Engineer: This site on an AsnC family transcriptional regulator from a Thermoprotei archaeon asks a binder to satisfy an exposed strand edge while covering a neighbouring helix, where greasy side chains lie among lysines.

The target sequence is: MDALDLKILKLLSSNARLSFNEIAKRLKVSPATIAARIRKMEKKGILSGYTIKLDYEKLGFGIEAFIEVTFSRGMLIETEKRIAKLPGVIAVYDITGESDALVHVVVRDKKELSNLIKSILTLTYVERTVTKIVLNKIKENMTDVLSSIR

The starting minibinder, 72 residues long, is: DFEEHPDRAKSRFTEEFLLELFDFAFELLKKYRDKDLSVEIENDPGGAIFIVTVGDKKYVFYAKDGKLEKIQ

Computed backbone of the complex, before any changes:
Amino acid sequence: MDALDLKILKLLSSNARLSFNEIAKRLKVSPATIAARIRKMEKKGILSGYTIKLDYEKLGFGIEAFIEVTFSRGMLIETEKRIAKLPGVIAVYDITGESDALVHVVVRDKKELSNLIKSILTLTYVERTVTKIVLNKIKENMTDVLSSIR
Amino acid sequence: DFEEHPDRAKSRFTEEFLLELFDFAFELLKKYRDKDLSVEIENDPGGAIFIVTVGDKKYVFYAKDGKLEKIQ
Repeated sequence: MDALDLKILKLLSSNARLSFNEIAKRLKVSPATIAARIRKMEKKGILSGYTIKLDYEKLGFGIEAFIEVTFSRGMLIETEKRIAKLPGVIAVYDITGESDALVHVVVRDKKELSNLIKSILTLTYVERTVTKIVLNKIKENMTDVLSSIR
Repeated sequence: DFEEHPDRAKSRFTEEFLLELFDFAFELLKKYRDKDLSVEIENDPGGAIFIVTVGDKKYVFYAKDGKLEKIQ
């Protein structure tokens, strides 16, 4: 990955709706060059997809939380995969330390949170949960890692 | 299949019980916004243990007969 590839990624991270022609114009290269570079990064898996950013509160999701989950047995991945399919779960991490999994959830209200927690606790091998409520999101930007590349 | 083990997968408390617990926790959050809050739930053969922590304070409850009983 060279300096041109990095500039392309930075433009897409700020506005993924830019066309190849618009990127090419800004970077003063041909659209064919931009298309080739983007396809190469997609083929290598560096650029693994495109998505949207959402404002959860404006969508009616008033509660964001992290749930630490401890299992009684070593069947972690299968149980974590079942947790990952539950409504409101947007991420599941298999982690080190006392807890076995960290679950990121976004739900509408306390009732949905309670239902989700009960669903987790009824799964086989789930021994304990610890729920922590997100009060404020100070920073959440997956592409800021690009600032560490020169 | 996890769904085929109802005794181990079944919660010992109702959705209404959990909602009461989280109502309590969110009222504490309103009062102590700058304090750490967590809600811990532990399955136990004789029942379930619930711990609501706000800063250095802990509120401990047991699920008994489908009702929340405060210990501290």

How do they meet?

Analyst: Every structure and binding outcome here is computed, not measured. The binder's first strand pairs with the target's, with backbone hydrogen bonds from V39, I41 and N43 to target T131, T129 and E127. Its first helix lays L18 on target S114 and K118, F22 on target L113, I117 and T131, and F26 on target I63, K110 and I133. Binder D23 forms a salt bridge with target K110. Each variant is compared with the reference, meaning the best design so far.

Engineer: Is binding up, down or flat after F2D, E3D and I41Y?

Analyst: Flat, by prediction. Tyrosine keeps the isoleucine's packing on target L121 and its backbone bond to T129, and also reaches E127 and R128. In the binder's loop, D2 makes no lasting contact, while D3 gains a salt bridge to target R82. However, binder N43 loses its hydrogen bonds to the target backbone at L121 and V126, so gains and losses may cancel.

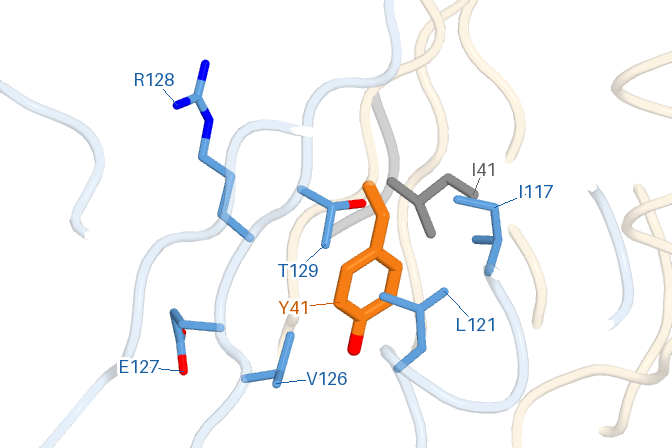
I41Y near target L121, E127, R128 and T129, with the old side chain gray, the new one orange and target residues blue. Each close-up shows one of several predicted models, with close polar atoms joined by dashes; the text counts only contacts that most of the models share.

Engineer: Does I41Q give the target a stronger partner than the reference?

Analyst: No, a weaker one is predicted. The variant has no reliable placement, so its contacts are unknown. Isoleucine rests against target L121, and a polar amide probably gives up water there for little return.

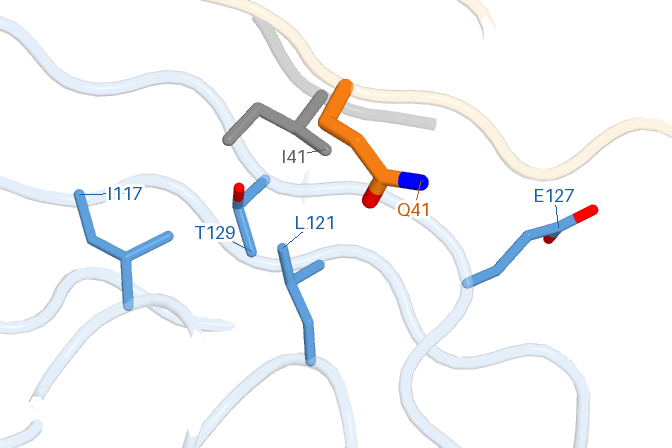
I41Q with target I117, L121, E127 and T129.

Engineer: Determine whether binding rises after I41R.

Analyst: No, predicted binding falls sharply, again without a trustworthy pose. Arginine is long and charged, which likely makes it an even poorer neighbour for the hydrocarbon side chain of target L121.

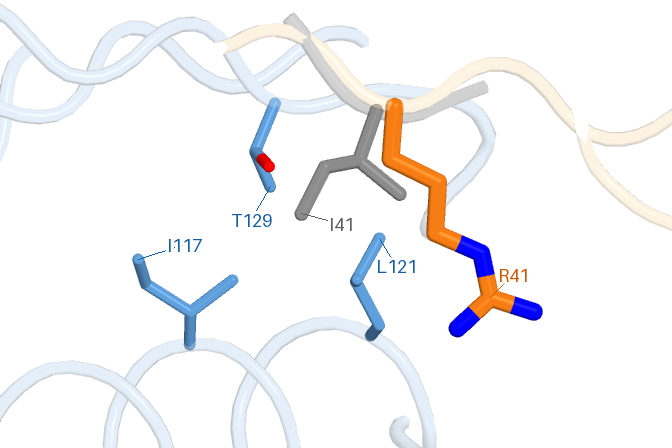
I41R with target I117, L121 and T129.

Engineer: Up, down or flat after L18V, S38N and V39H?

Analyst: Far down, as modelled. In the reference, L18 lies on target S114 and K118, S38 touches target K132, and V39 pairs with target T131. The variant cannot be placed with confidence, and since helix and strand change together, no single swap takes the blame.

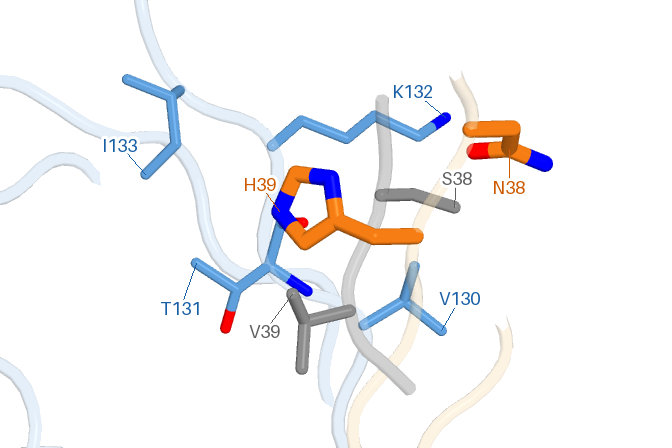
V39H and S38N near target V130, T131, K132 and I133, with the variant laid onto the earlier design's pose.

Engineer: Would F2N make a stronger partner?

Analyst: No, an equivalent one is expected. Neither phenylalanine nor asparagine holds on to the target from this loop position. The starting design remains the reference.

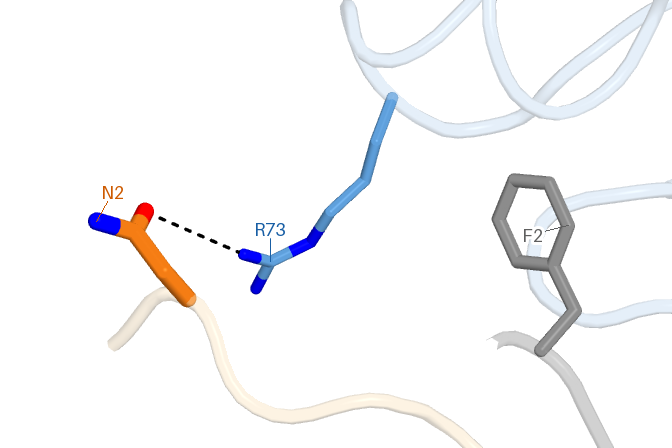
F2N with target R73, the old binder laid onto the new pose.

Engineer: Does binding rise after F2L, I41V and E42Q?

Analyst: Yes, it rises in the prediction, and all three swaps enter the reference. Valine preserves the contact with target L121 and the backbone bond to T129. Glutamine still lies against target R128, but removes a negative charge that sat close to target E127. Binder L2 stays off the target, while H5 picks up target L123 and F22 picks up target K110. Relief of charge repulsion is a plausible cause, though E42Q is not isolated.

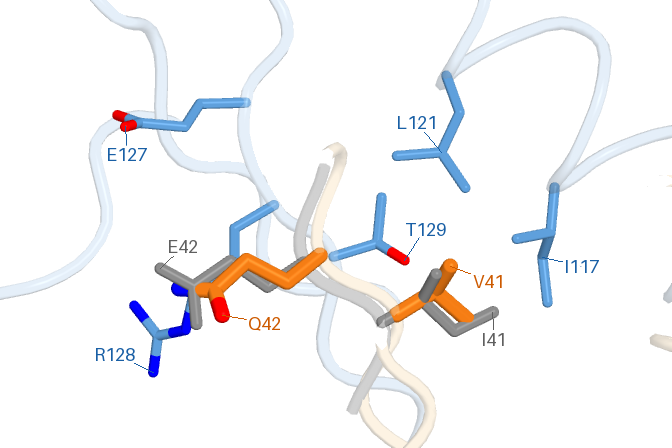
I41V and E42Q with target L121, E127, R128 and T129.

Engineer: Which way does binding go after Y32E: up, down or flat?

Analyst: Up, as computed, so E32 is carried forward. The contacts do not explain it. Neither residue at this helix position steadily touches the target, and binder H5, F26 and L29 actually lose contacts with target L123, I63 and L135, respectively.

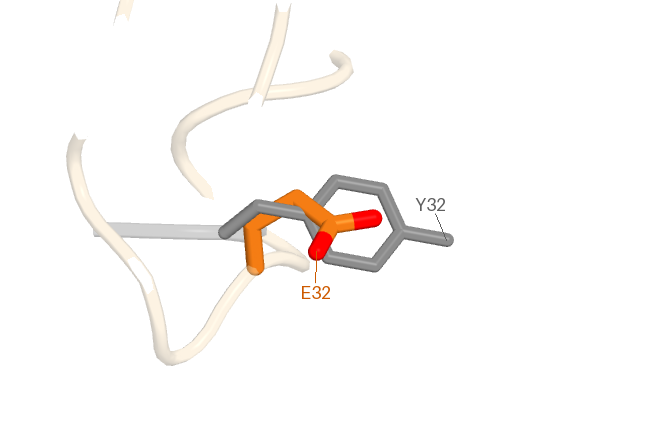
Y32E, with no target residue close enough to be drawn.

Engineer: Check whether E15V gives the target a stronger partner.

Analyst: Yes, a stronger one is predicted, and it becomes the reference. The glutamate, in the binder's first helix, touches target N115 and K118 and forms a salt bridge with that lysine. Valine gives up the bridge, keeps both neighbours and adds target S114, while binder K35 slips off target L135. An exposed salt bridge competes with water, so compact packing may be worth more here.

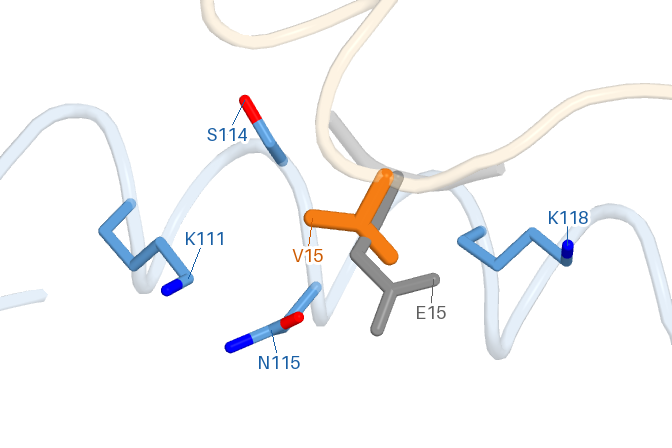
E15V with target K111, S114, N115 and K118.

Engineer: Determine whether binding rises after S11G.

Analyst: No, modelled binding stays flat. Glycine allows the loop more backbone shapes, but like serine it makes no lasting target contact in this variant. The reference is unchanged.

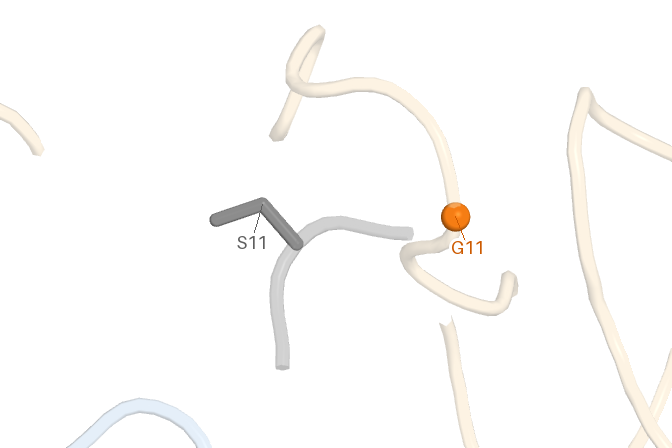
S11G, the old binder laid onto the new pose, with no target residue near enough to draw.

Engineer: Up, down or flat after K10E, L18V and F26V?

Analyst: Steeply down in the prediction, with no dependable pose. In the reference, K10 only grazes target T122 and T124, whereas L18 covers target S114 and I117, and F26 covers target K110 and I133. Two valines probably leave that surface underfilled, and they favor a helix less. The charge reversal in the loop could also contribute.

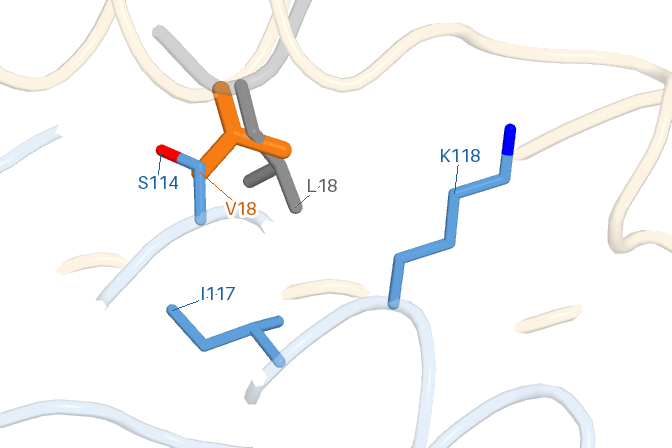
L18V with target S114, I117 and K118.

Engineer: Do P6S, K10Q and F22I make a stronger partner than the reference?

Analyst: No, a much weaker one is expected. Binder F22 spans target K110, L113, I117 and T131, linking the target's helix and strand. Isoleucine keeps the first two and adds S114, but misses I117 and T131. The loop swaps lose faint contacts around target T124, and binder F13 lets go of target K118 and L121, although binder L37 gains target I133. Loss of the ring's reach is a likely cause, but it cannot be separated from the loop changes.

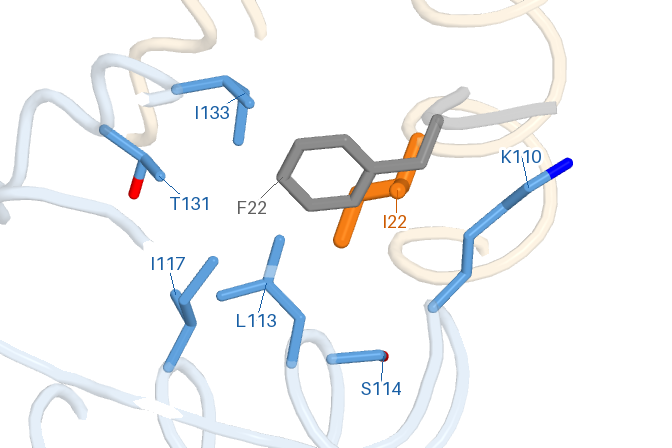
F22I with target K110, L113, S114, I117 and T131.

Engineer: Does binding rise after K10R, S11G and F17D?

Analyst: Yes, computed binding rises, and the reference takes all three. Arginine settles against target T122, which lysine only brushes, and G11 makes a backbone hydrogen bond to target K118. Helix position 17 stays clear of the target either way. Binder L18, F26 and L29 also gain contacts with target K118, I63 and L135, respectively. Since S11G alone is neutral, the gain seems to need at least one of the other swaps.

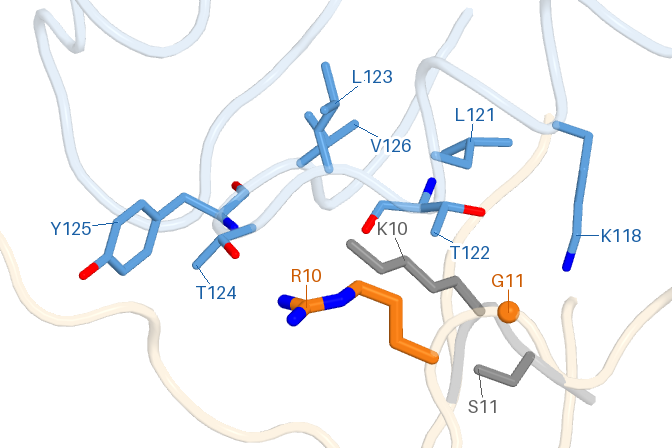
K10R and S11G with target K118, L121, T122 and T124.

Engineer: Is binding up, down or flat with S38T?

Analyst: Flat, as predicted, so serine stays. Threonine's extra methyl group lets this strand position touch target V130 as well as K132, but an added contact need not bring a gain.

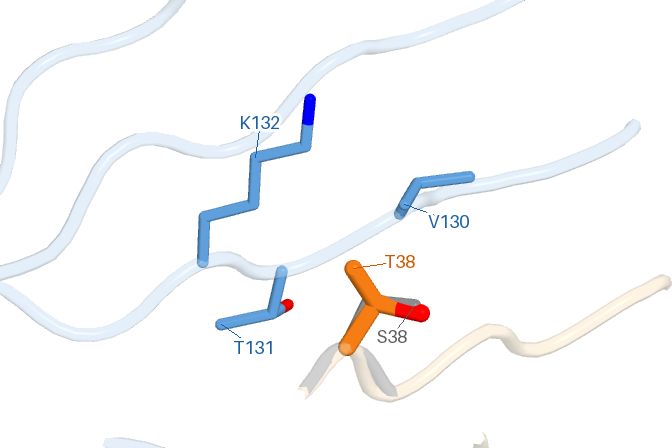
S38T with target V130, T131 and K132.

Engineer: Does E4K offer the target a stronger partner?

Analyst: No, an equivalent one in the model, and it is not kept. Glutamate just skims target Y125 and lysine makes no stable contact, while binder R10 now reaches that tyrosine. Charge at this loop position appears to matter little.

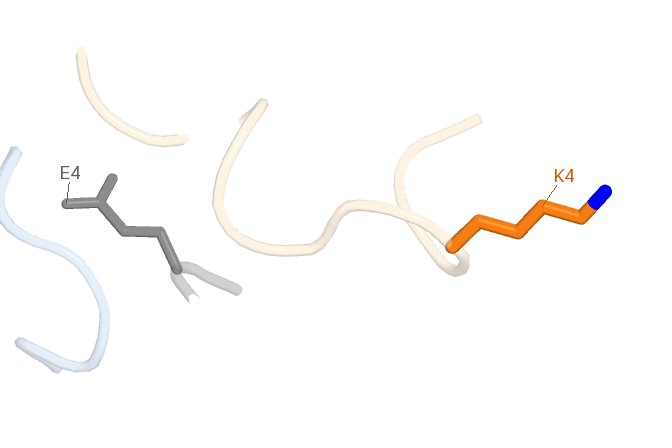
E4K, the old binder laid onto the new pose, with no target residue near enough to draw.

Engineer: Determine whether binding rises after H5N, S38T and T53S.

Analyst: No, it is predicted to stay flat, so the reference stands. Asparagine loses the histidine's packing on target T124 and Y125, and T38 again adds target V130. Position 53, in the binder's second strand, is off the interface before and after. As S38T alone is neutral, the H5 contacts look dispensable.

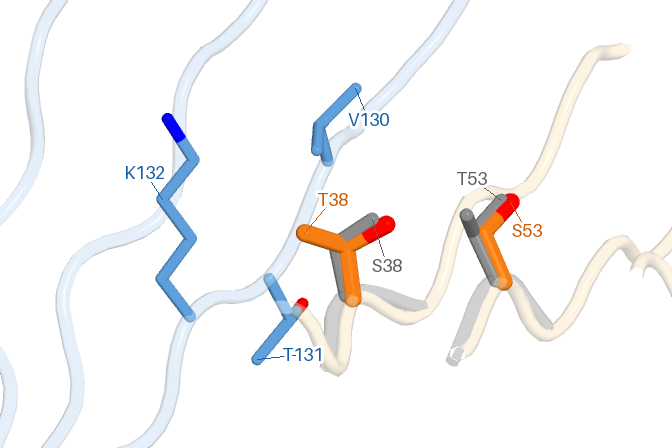
S38T and T53S with target V130, T131 and K132.

Engineer: Up, down or flat after A9G, L29I and S38T?

Analyst: Flat, by computation, and none is adopted. Helix position 29 trades target L135 for I133, one hydrophobic neighbour for another. Binder T38 touches target V130 and K132 as before, and loop position 9 engages the target with neither residue.

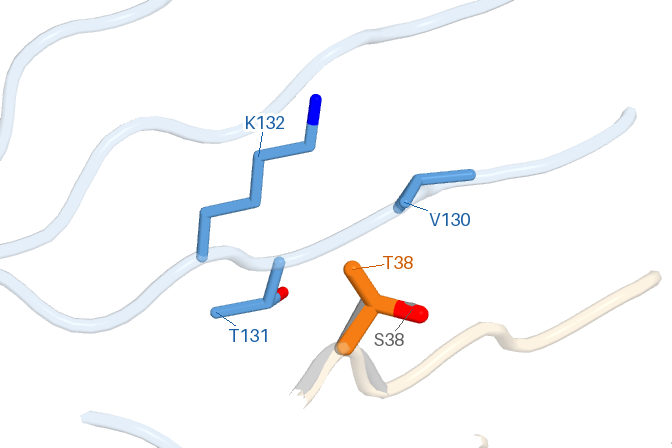
S38T beside target V130, T131 and K132.

Engineer: Check whether E3F, F13L and L18M give the target a stronger partner.

Analyst: No, a far weaker one is predicted. Binder position 3 loses its backbone hydrogen bond to target Y125. Leucine at 13 keeps the backbone bond to target K118 and the contact with L121, but no longer packs against the lysine. Methionine touches the same residues as L18, while binder V15 loses target S114. Several small losses may add up, but the contacts do not single out a cause for so large a drop.

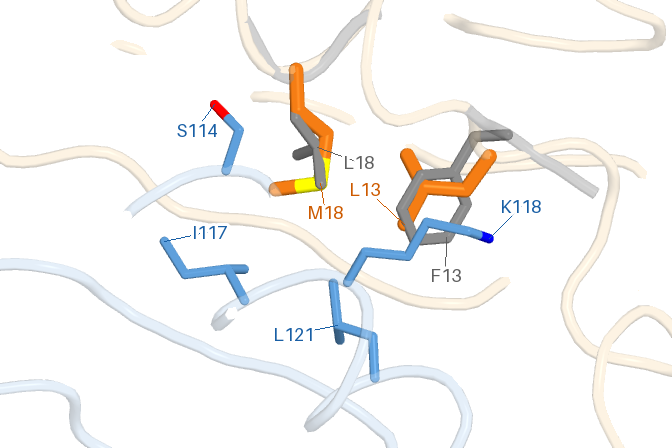
L18M and F13L with target S114, I117, K118 and L121.

Engineer: Which design is best overall?

Analyst: The one carrying F2L, K10R, S11G, E15V, F17D, Y32E, I41V and E42Q. It is predicted to bind far better than the start, with a confidently modelled interface.

Its sequence is: DLEEHPDRARGRFTVEDLLELFDFAFELLKKERDKDLSVEVQNDPGGAIFIVTVGDKKYVFYAKDGKLEKIQ

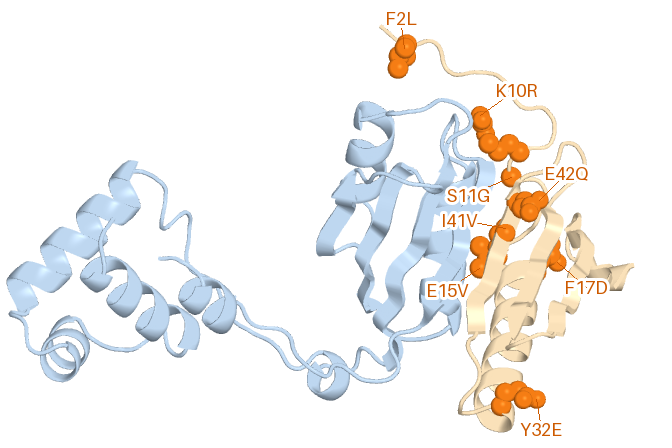
The whole final complex, target pale blue and binder pale orange, with side chains that differ from the start as orange spheres.

Engineer: What does this target want from a binder?

Analyst: The predictions favor a strand that pairs through binder positions 39, 41 and 43 with target T131, T129 and E127. Position 41 suits a hydrophobic side chain against target L121, such as valine or isoleucine, with tyrosine apparently tolerated. A neutral residue at 42 may help beside target E127.

On the binder's helix, they favor valine over glutamate at 15, with leucine at 18 and phenylalanines at 22 and 26 covering the hydrophobic surface around target L113, I117 and I133. The best design also keeps F13 on target K118 and L121, holds the loop close through R10 and G11, and pairs D23 and E40 with target K110 and R128.

They disfavor glutamine and especially arginine at binder position 41. Replacing binder F13, L18, F22, F26 or V39 also looks risky, although that evidence comes only from swaps made in combination.